Interviewer: This site is a helical surface where charged and polar side chains surround a few nonpolar ones, so a binder has to offer partners that can compete with water. The target is a predicted periplasmic protein from Shewanella, and the binder is a 90-residue minibinder.

Target sequence: MSHVGSVVVNNNKLDKQKSQRYFNNQQVERDINHLELQRKKVIKKRDNQLNALKNRGRWASNNLAGATWQQSLAQEMQAITQQADTLVSTIDRQIAQLKTEFR

Starting binder: MSRRERRIEELRRLFAEYERILASLGKSPSELLQEQVERVIAMHRAPPRDEEERERLGRRIDRKLDSLIDILRDDIPYFAAEEARLRREA

Here is the predicted structure of the unmutated complex.
């Protein structure tokens, strides 16, 4: 028994479903790409902040020295690293969630 | 107004613009980003114990401002472009 009418209707509906899925996946892919670029910028900013702090510490070590200053420097480096790790973890969770939303 | 206070005001303005753009897309800022913005503002209002702590906290605030403002300056044009694309296709 032929379902010619159903096939025609199903083809119309299938074409719209394919277009909708393609559009959604493009949006997911764009969002992942945006987040991956943002992730790289967070890491680059961490490295720049650590380098600036290390350069300041090298100057201070050559001109003034003390265990208290070195402890303060270490605490500041830890603060920079911890902040970057928090942001990266947030971005990574968002990327992981988006990867489950492909249709 | 100090330079840091001007940057906190910039952060508030950028976050409000971000909220507006996301709302037009049926979205809202992530809870973690919102918490980080609130945290840096709270750090600025906290009284330091002494001058060494004031300088240390100030540097930490400035680094957080740099990072959060960078994120918002990336996100705002990205989602504004998304808003425009959807309007064109509507």
């Amino acid at each position: 028994m032929s379902h010619v009418g159903s096939v025609v209707v199903n083809n119309n509906k299938l074409d719209k479903q394919k277009s909708q899925r393609y559009f959604n996946n493009q949006q997911v892919e764009r969002d992942i790409n945006h987040l991956e670029l943002q992730r790289k910028k967070v890491i680059k900013k961490r490295d720049n902040q650590l380098n600036a702090l290390k350069n300041r510490g090298r100057w201070a070590s050559n001109n003034l020295a003390g265990a208290t200053w070195q402890q303060s420097l270490a605490q500041e480096m830890q603060a920079i690293t911890q902040q970057a790790d928090t942001l990266v973890s947030t971005i990574d969770r968002q990327i992981a969630q988006l990867k489950t939303e492909f249709r | 107004m100090s330079r840091r206070e001007r940057r906190i005001e910039e952060l508030r303005r950028l976050f409000a613009e971000y909220e507006r753009i996301l709302a037009s897309l049926g979205k809202s800022p992530s809870e973690l980003l919102q918490e980080q913005v609130e945290r840096v503002i709270a750090m600025h209002r906290a009284p330091p114990r002494d001058e060494e702590e004031r300088e240390r906290l100030g540097r930490r605030i400035d680094r957080k401002l740099d990072s959060l403002i960078d994120i918002l300056r990336d996100d705002i044009p990205y989602f504004a472009a998304e808003e425009a694309r959807l309007r064109r296709e509507a």

Designer: Every structure and outcome here is a computational prediction, and none comes from an assay. The binder meets the target mainly through its third helix. Each variant is compared with its parent, the best design up to that point.

Interviewer: How would L32F, R56I and R60P together change the interaction?

Designer: They are predicted to weaken it greatly, leaving no reliable bound structure. In the parent, Leu32 on the second helix rests against target Thr90. On the third, Arg56 touches target Glu76 and Arg60 forms a salt bridge with it. Losing both positive charges and putting proline inside a helix are plausible causes, but their effects can't be separated.

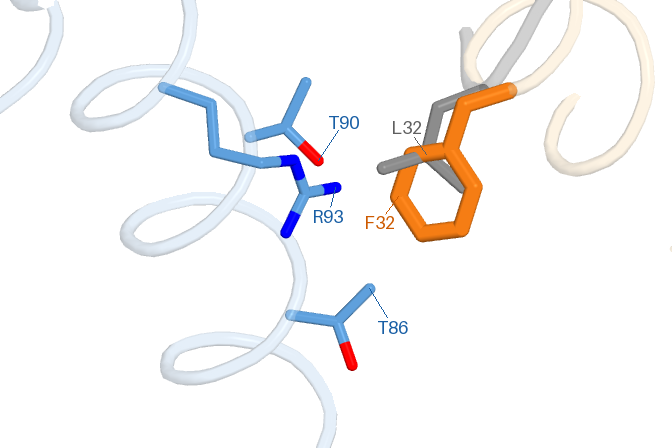
L32F is laid onto the parent's pose near target Thr86, Thr90 and Arg93, with the old side chain gray, the new one orange and target residues blue. Throughout, dashed lines are the polar contacts of just the one model drawn; some don't hold up in repeat predictions, and the text doesn't count them.

Interviewer: Is my colleague right that the E52R, D70E, I71V variant binds more poorly than the parent?

Designer: Yes, much more poorly, by prediction. All three sit on the third helix. Residue 52 only grazes target Thr68 either way. Glu70 keeps the salt bridge to target Lys45 but lies less snugly against it, and Val71 keeps target Gln38 while losing Leu87. Contacts with target Glu76 and Phe23 also fall away, so no single replacement can be blamed.

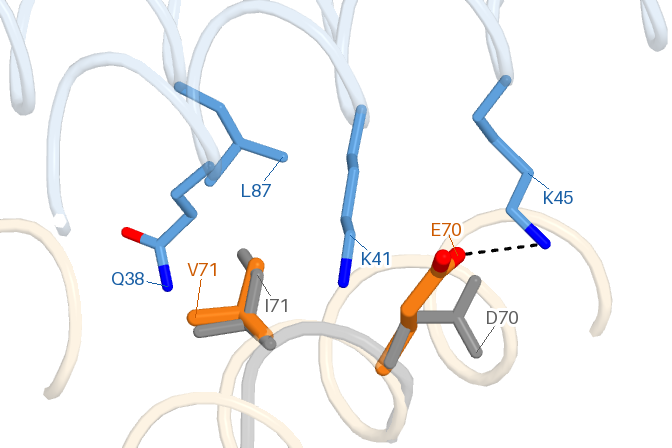
I71V and D70E are shown with target Gln38, Lys41, Lys45 and Leu87.

Interviewer: Does D74E strengthen the binder's hold?

Designer: No, predicted binding gets weaker. Asp74, on the third helix, pairs with target Lys41, and glutamate keeps that bridge while adding side-chain contact. Elsewhere, binder Arg59 gains a bridge to target Glu76, and binder Leu86 leaves target Phe23. The contacts don't clearly explain the loss, though the shorter acid may fit the spacing better.

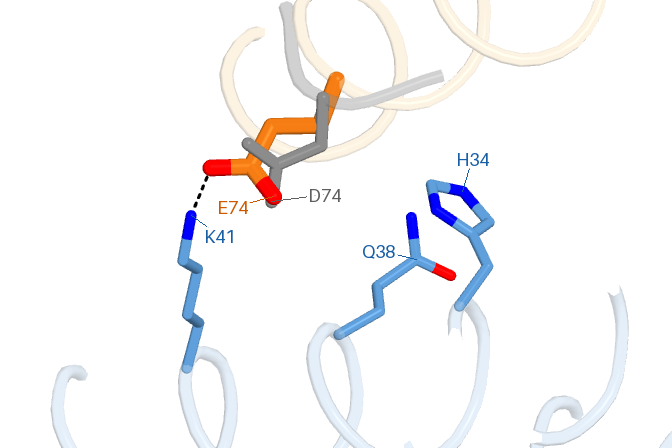
D74E is shown with target His34, Gln38 and Lys41.

Interviewer: What is the effect of E52G?

Designer: Neutral, in the prediction. Glu52 only brushes target Thr68, and glycine makes no lasting contact. There is some reshuffling, with binder Arg59 replacing Arg63 in a bridge to target Glu76. This side chain seems to contribute little, and the parent stays.

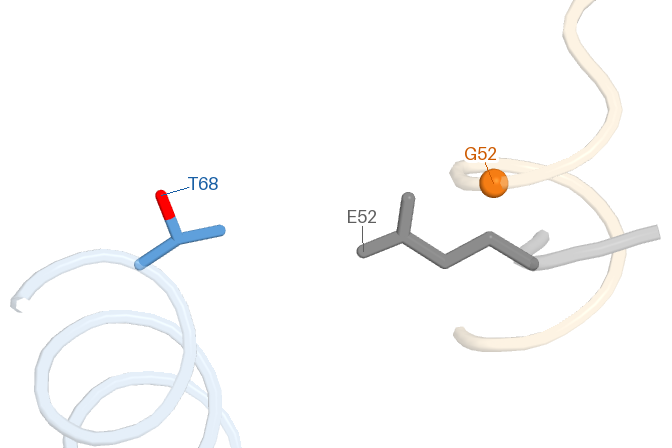
E52G is shown with target Thr68.

Interviewer: Is binding impaired by K27D, L32M and R56F?

Designer: Yes, severely in the model, which finds no dependable placement for the binder. Lys27, in the loop before the second helix, lies just within reach of target Asp31, so aspartate there may be repelled. The variant also alters the residue against target Thr90 and removes a positive charge beside target Glu76. Any of these could contribute.

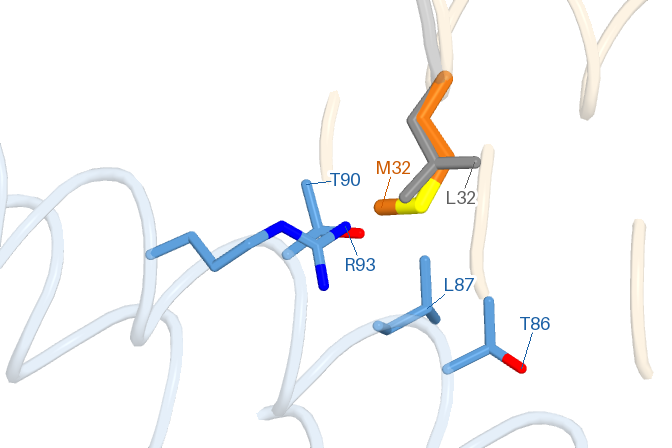
L32M is laid onto the parent's pose near target Thr86, Leu87, Thr90 and Arg93.

Interviewer: Tell me whether the F15W, D75L, R85F variant gains or loses affinity.

Designer: It loses a great deal of predicted affinity, and its position on the target becomes uncertain. Phe15, on the first helix, has no regular target contact. On the third, Arg85 lies against target Arg30 despite their like charges, and Asp75 hydrogen-bonds to target His34 and Gln38. Leucine's side chain cannot make those bonds, which is one possible cause.

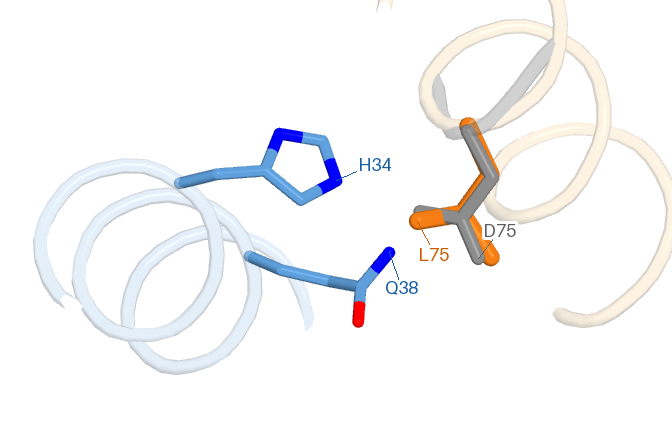
D75L is laid onto the parent's pose near target His34 and Gln38.

Interviewer: How would S30V, L32M and D66M change the interaction?

Designer: They would weaken it, according to the prediction. Val30 in the loop sits closer to target Gln94 than serine does, and Met32 extends from target Thr90 to Ser89 and Arg93. Met66, on the third helix, only skims target Lys45, as aspartate does. Meanwhile, binder Arg56, Arg63 and Asp70 each lose some contact. Extra nonpolar contact at this polar edge apparently doesn't compensate.

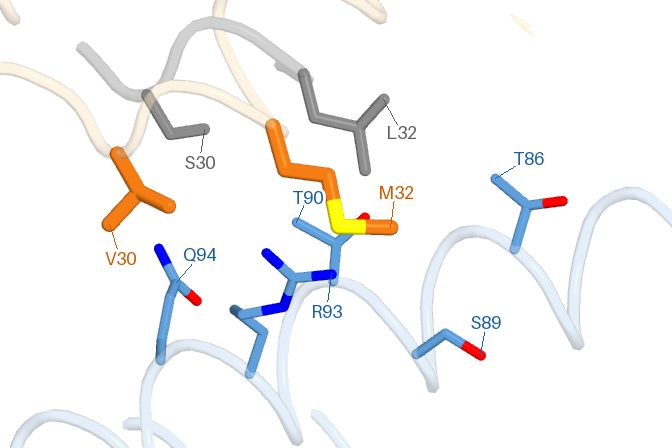
L32M and S30V are shown with target Thr86, Ser89, Thr90, Arg93 and Gln94.

Interviewer: My colleague thinks the K27R, S30D, D66E variant binds more poorly than the parent. Is that true?

Designer: No, it is predicted to bind more strongly, and it becomes the parent. Arg27 forms a salt bridge with target Asp31, and Glu66 forms one with target Lys45, where the old residues hardly make contact. Asp30 settles against target Gln94. Greater reach probably lets the charges at 27 and 66 meet their partners, although the credit belongs to all three replacements as a set.

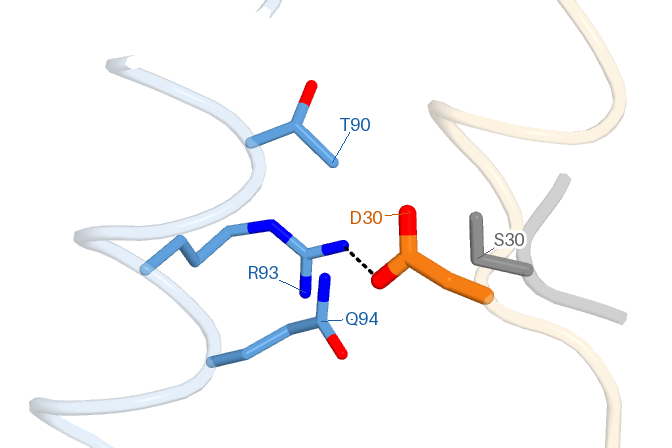
S30D is shown with target Thr90, Arg93 and Gln94.

Interviewer: Does R63T strengthen the hold?

Designer: No, predicted binding stays roughly where it was, so the parent is kept. Arg63, on the third helix, touches target Gln49 and Ile80 and bridges to Glu76. Threonine gives up that bridge and lies against target Ala79, Ile80 and Gln83. Binder Arg59 moves in on target Gln75 and Glu76, which may offset the loss.

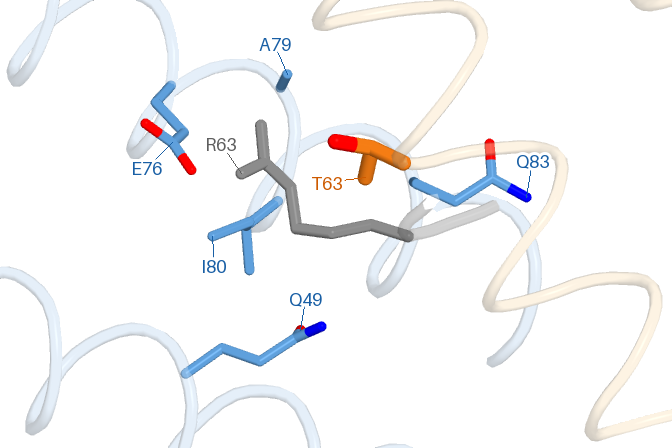
R63T is shown with target Gln49, Glu76, Ala79, Ile80 and Gln83.

Interviewer: What is the effect of R60E, D70N and I71V?

Designer: Negative, and strongly so in the prediction, with no credible complex. Glu60 reverses the charge that pairs with target Glu76, and Asn70 neutralizes a partner of target Lys45. Val71 shortens the side chain against target Gln38 and Leu87. Disrupting both charge pairs is a likely explanation, though neither change is isolated.

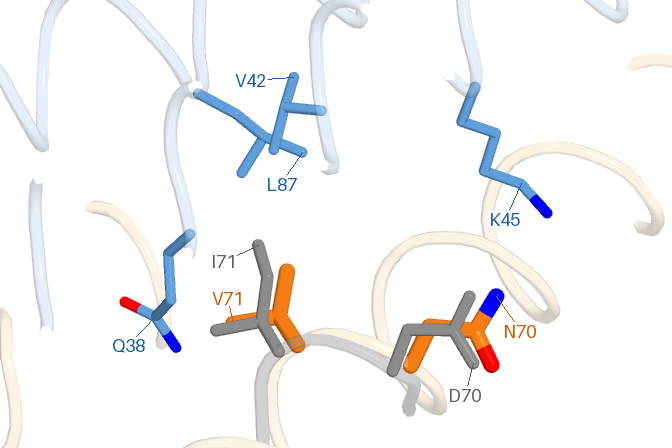
I71V and D70N are shown with target Gln38, Val42, Lys45 and Leu87.

Interviewer: Is binding impaired by D75P?

Designer: Yes, modelled binding is heavily impaired, and the binder has no well-defined place on the target. Proline removes the hydrogen bonds from Asp75 to target His34 and Gln38. It also lacks the backbone NH that a helix needs, so it may distort the main binding helix as well.

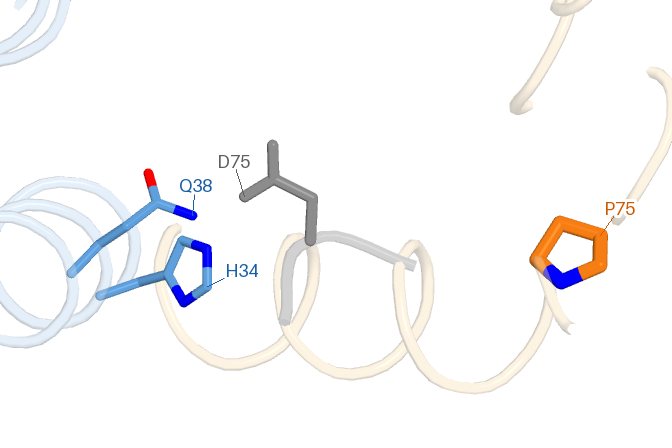
D75P is laid onto the parent's pose near target His34 and Gln38.

Interviewer: Does the R56D, I71V, R85Q variant gain or lose affinity?

Designer: It is predicted to lose much of its affinity, with no trustworthy bound arrangement. Arg56 only grazes target Gln75 and Glu76 in this parent, but aspartate would bring a negative charge near that glutamate. Val71 trims the side chain facing target Leu87. Gln85 removes a like-charge pairing with target Arg30, yet any benefit is hidden in the combined result.

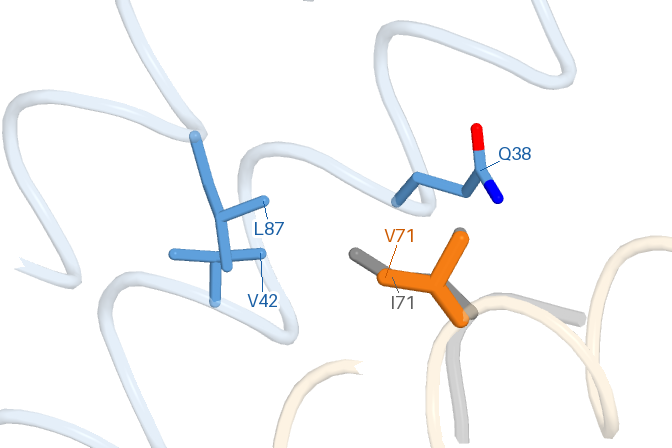
I71V is shown with target Gln38, Val42 and Leu87.

Interviewer: How would S67L change the interaction?

Designer: It would strengthen it, by prediction, and this variant becomes the parent. Ser67, midway along the third helix, hydrogen-bonds to target Gln83. Leucine trades that bond for a fit among target Lys45, Gln83, Ala84 and Leu87. It probably fills a partly nonpolar hollow that serine leaves open. Nearby, binder Gln36 reaches target Leu87, and binder Arg63 and Glu66 gain hydrogen bonds with target Gln49.

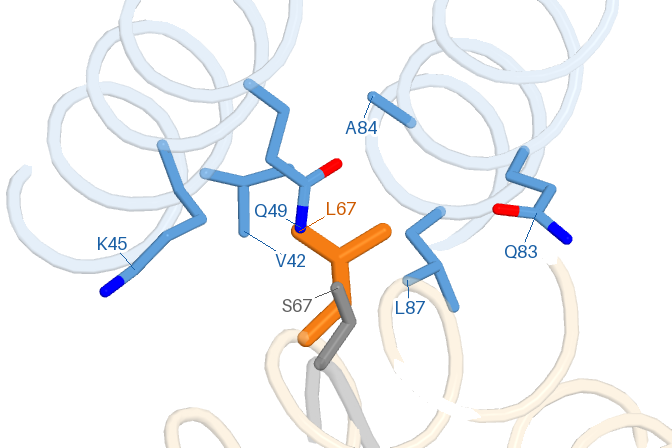
S67L is shown with target Val42, Lys45, Gln49, Gln83, Ala84 and Leu87.

Interviewer: Is it true, as my colleague thinks, that the Q36F, R63T, I76A variant binds more poorly?

Designer: Yes, the predicted loss is large. Phe36, on the second helix, keeps target Leu87 and adds Thr86. Thr63 loses the bridge to target Glu76 but hydrogen-bonds to Gln83. Binder residue 76, on the third helix, has no sustained target contact either way. These contacts hardly explain the drop, especially since R63T alone is tolerated in an earlier parent. Shrinking Ile76 might loosen the binder's own fold.

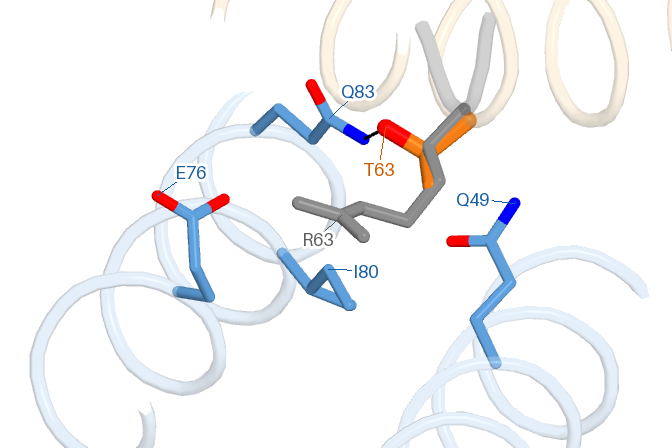
R63T is shown with target Gln49, Glu76, Ile80 and Gln83.

Interviewer: Does K64F strengthen the hold?

Designer: No, computed binding is about the same, and the parent stays. Lys64, on the third helix, leans on target Gln83, and phenylalanine adds contact with target Leu87. Binder Leu67 and Ile71 already touch that leucine, so there may be little left to gain.

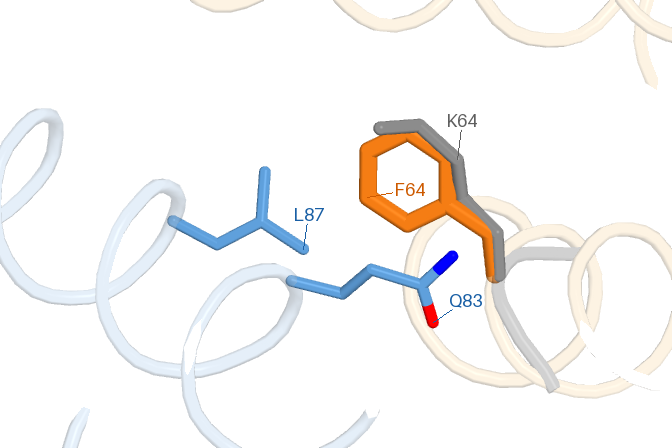
K64F is shown with target Gln83 and Leu87.

Interviewer: What is the effect of R63A, I71Y and Y78D?

Designer: Negative, sharply so, and the prediction settles on no convincing complex. Ala63 loses arginine's reach to target Glu76, and Tyr71 may crowd target Gln38, Val42 and Leu87. Further along the same helix, Tyr78 lies against target Arg30, Asp31 and His34, hydrogen-bonding to the first two. Aspartate removes that ring and puts a like charge near target Asp31. The three effects can't be disentangled.

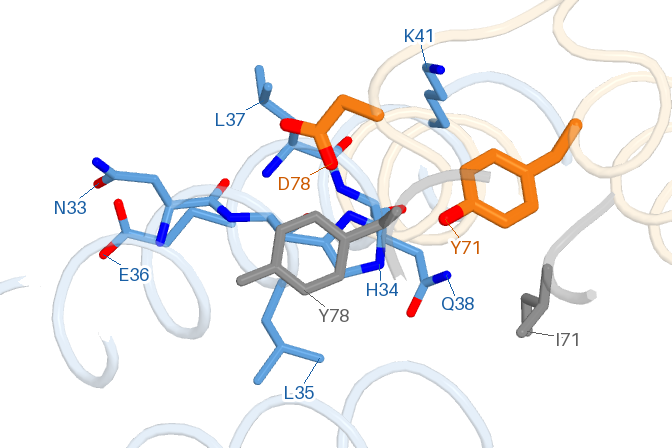
Y78D and I71Y are laid onto the parent's pose near target His34, Gln38 and Lys41.

Interviewer: Is binding impaired by I71V alone?

Designer: No, it is predicted to be preserved, and the parent is retained. Valine keeps the contact and backbone hydrogen bond with target Gln38 but no longer reaches Val42 or Leu87. This suggests that the earlier losses involving I71V owe more to the accompanying replacements, although those variants lack binder Leu67, which may cushion the change here.

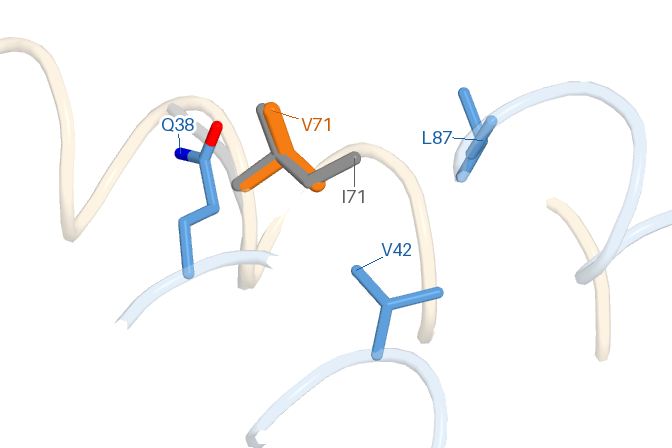
I71V is shown with target Gln38, Val42 and Leu87.

Interviewer: Which design is best overall?

Designer: The one carrying K27R, S30D, D66E and S67L. It is predicted to bind far better than the start, with a confidently modelled interface.

Final binder: MSRRERRIEELRRLFAEYERILASLGRSPDELLQEQVERVIAMHRAPPRDEEERERLGRRIDRKLELLIDILRDDIPYFAAEEARLRREA

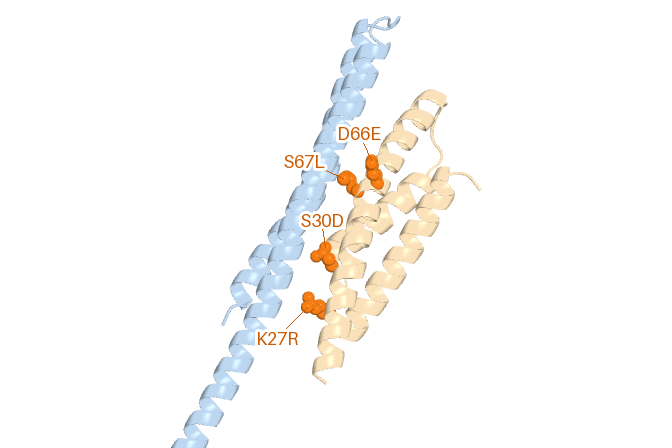
The whole final complex is shown with the target pale blue, the binder pale orange and the side chains that differ from the start as orange spheres.

Interviewer: So what does this target want from a binder?

Designer: The predictions favor a nonpolar center surrounded by matched charges. At the center, binder Leu67 fits beside target Ala84 and Leu87, the only gain traced to a single replacement. Ile71 sits alongside, with valine tolerated.

Around them, the favored design offers acids to the target's bases: Glu66 and Asp70 to Lys45, Asp74 to Lys41, Asp30 to Arg93, and Glu82 to Arg30. It offers arginines to the target's acids: Arg27 to Asp31, and Arg60 and Arg63 to Glu76. Binder Asp75 hydrogen-bonds to target His34 and Gln38, while binder Tyr78 covers target Asp31 and His34. Many of these roles are inferred from contacts or grouped replacements.

Binder positions 52, 63 and 64 each accept a single replacement with little predicted change. The predictions disfavor proline in the binding helix and a longer acid at 74. Less certainly, they argue against acids facing target Asp31 or Glu76, and against nonpolar replacements across the polar edge.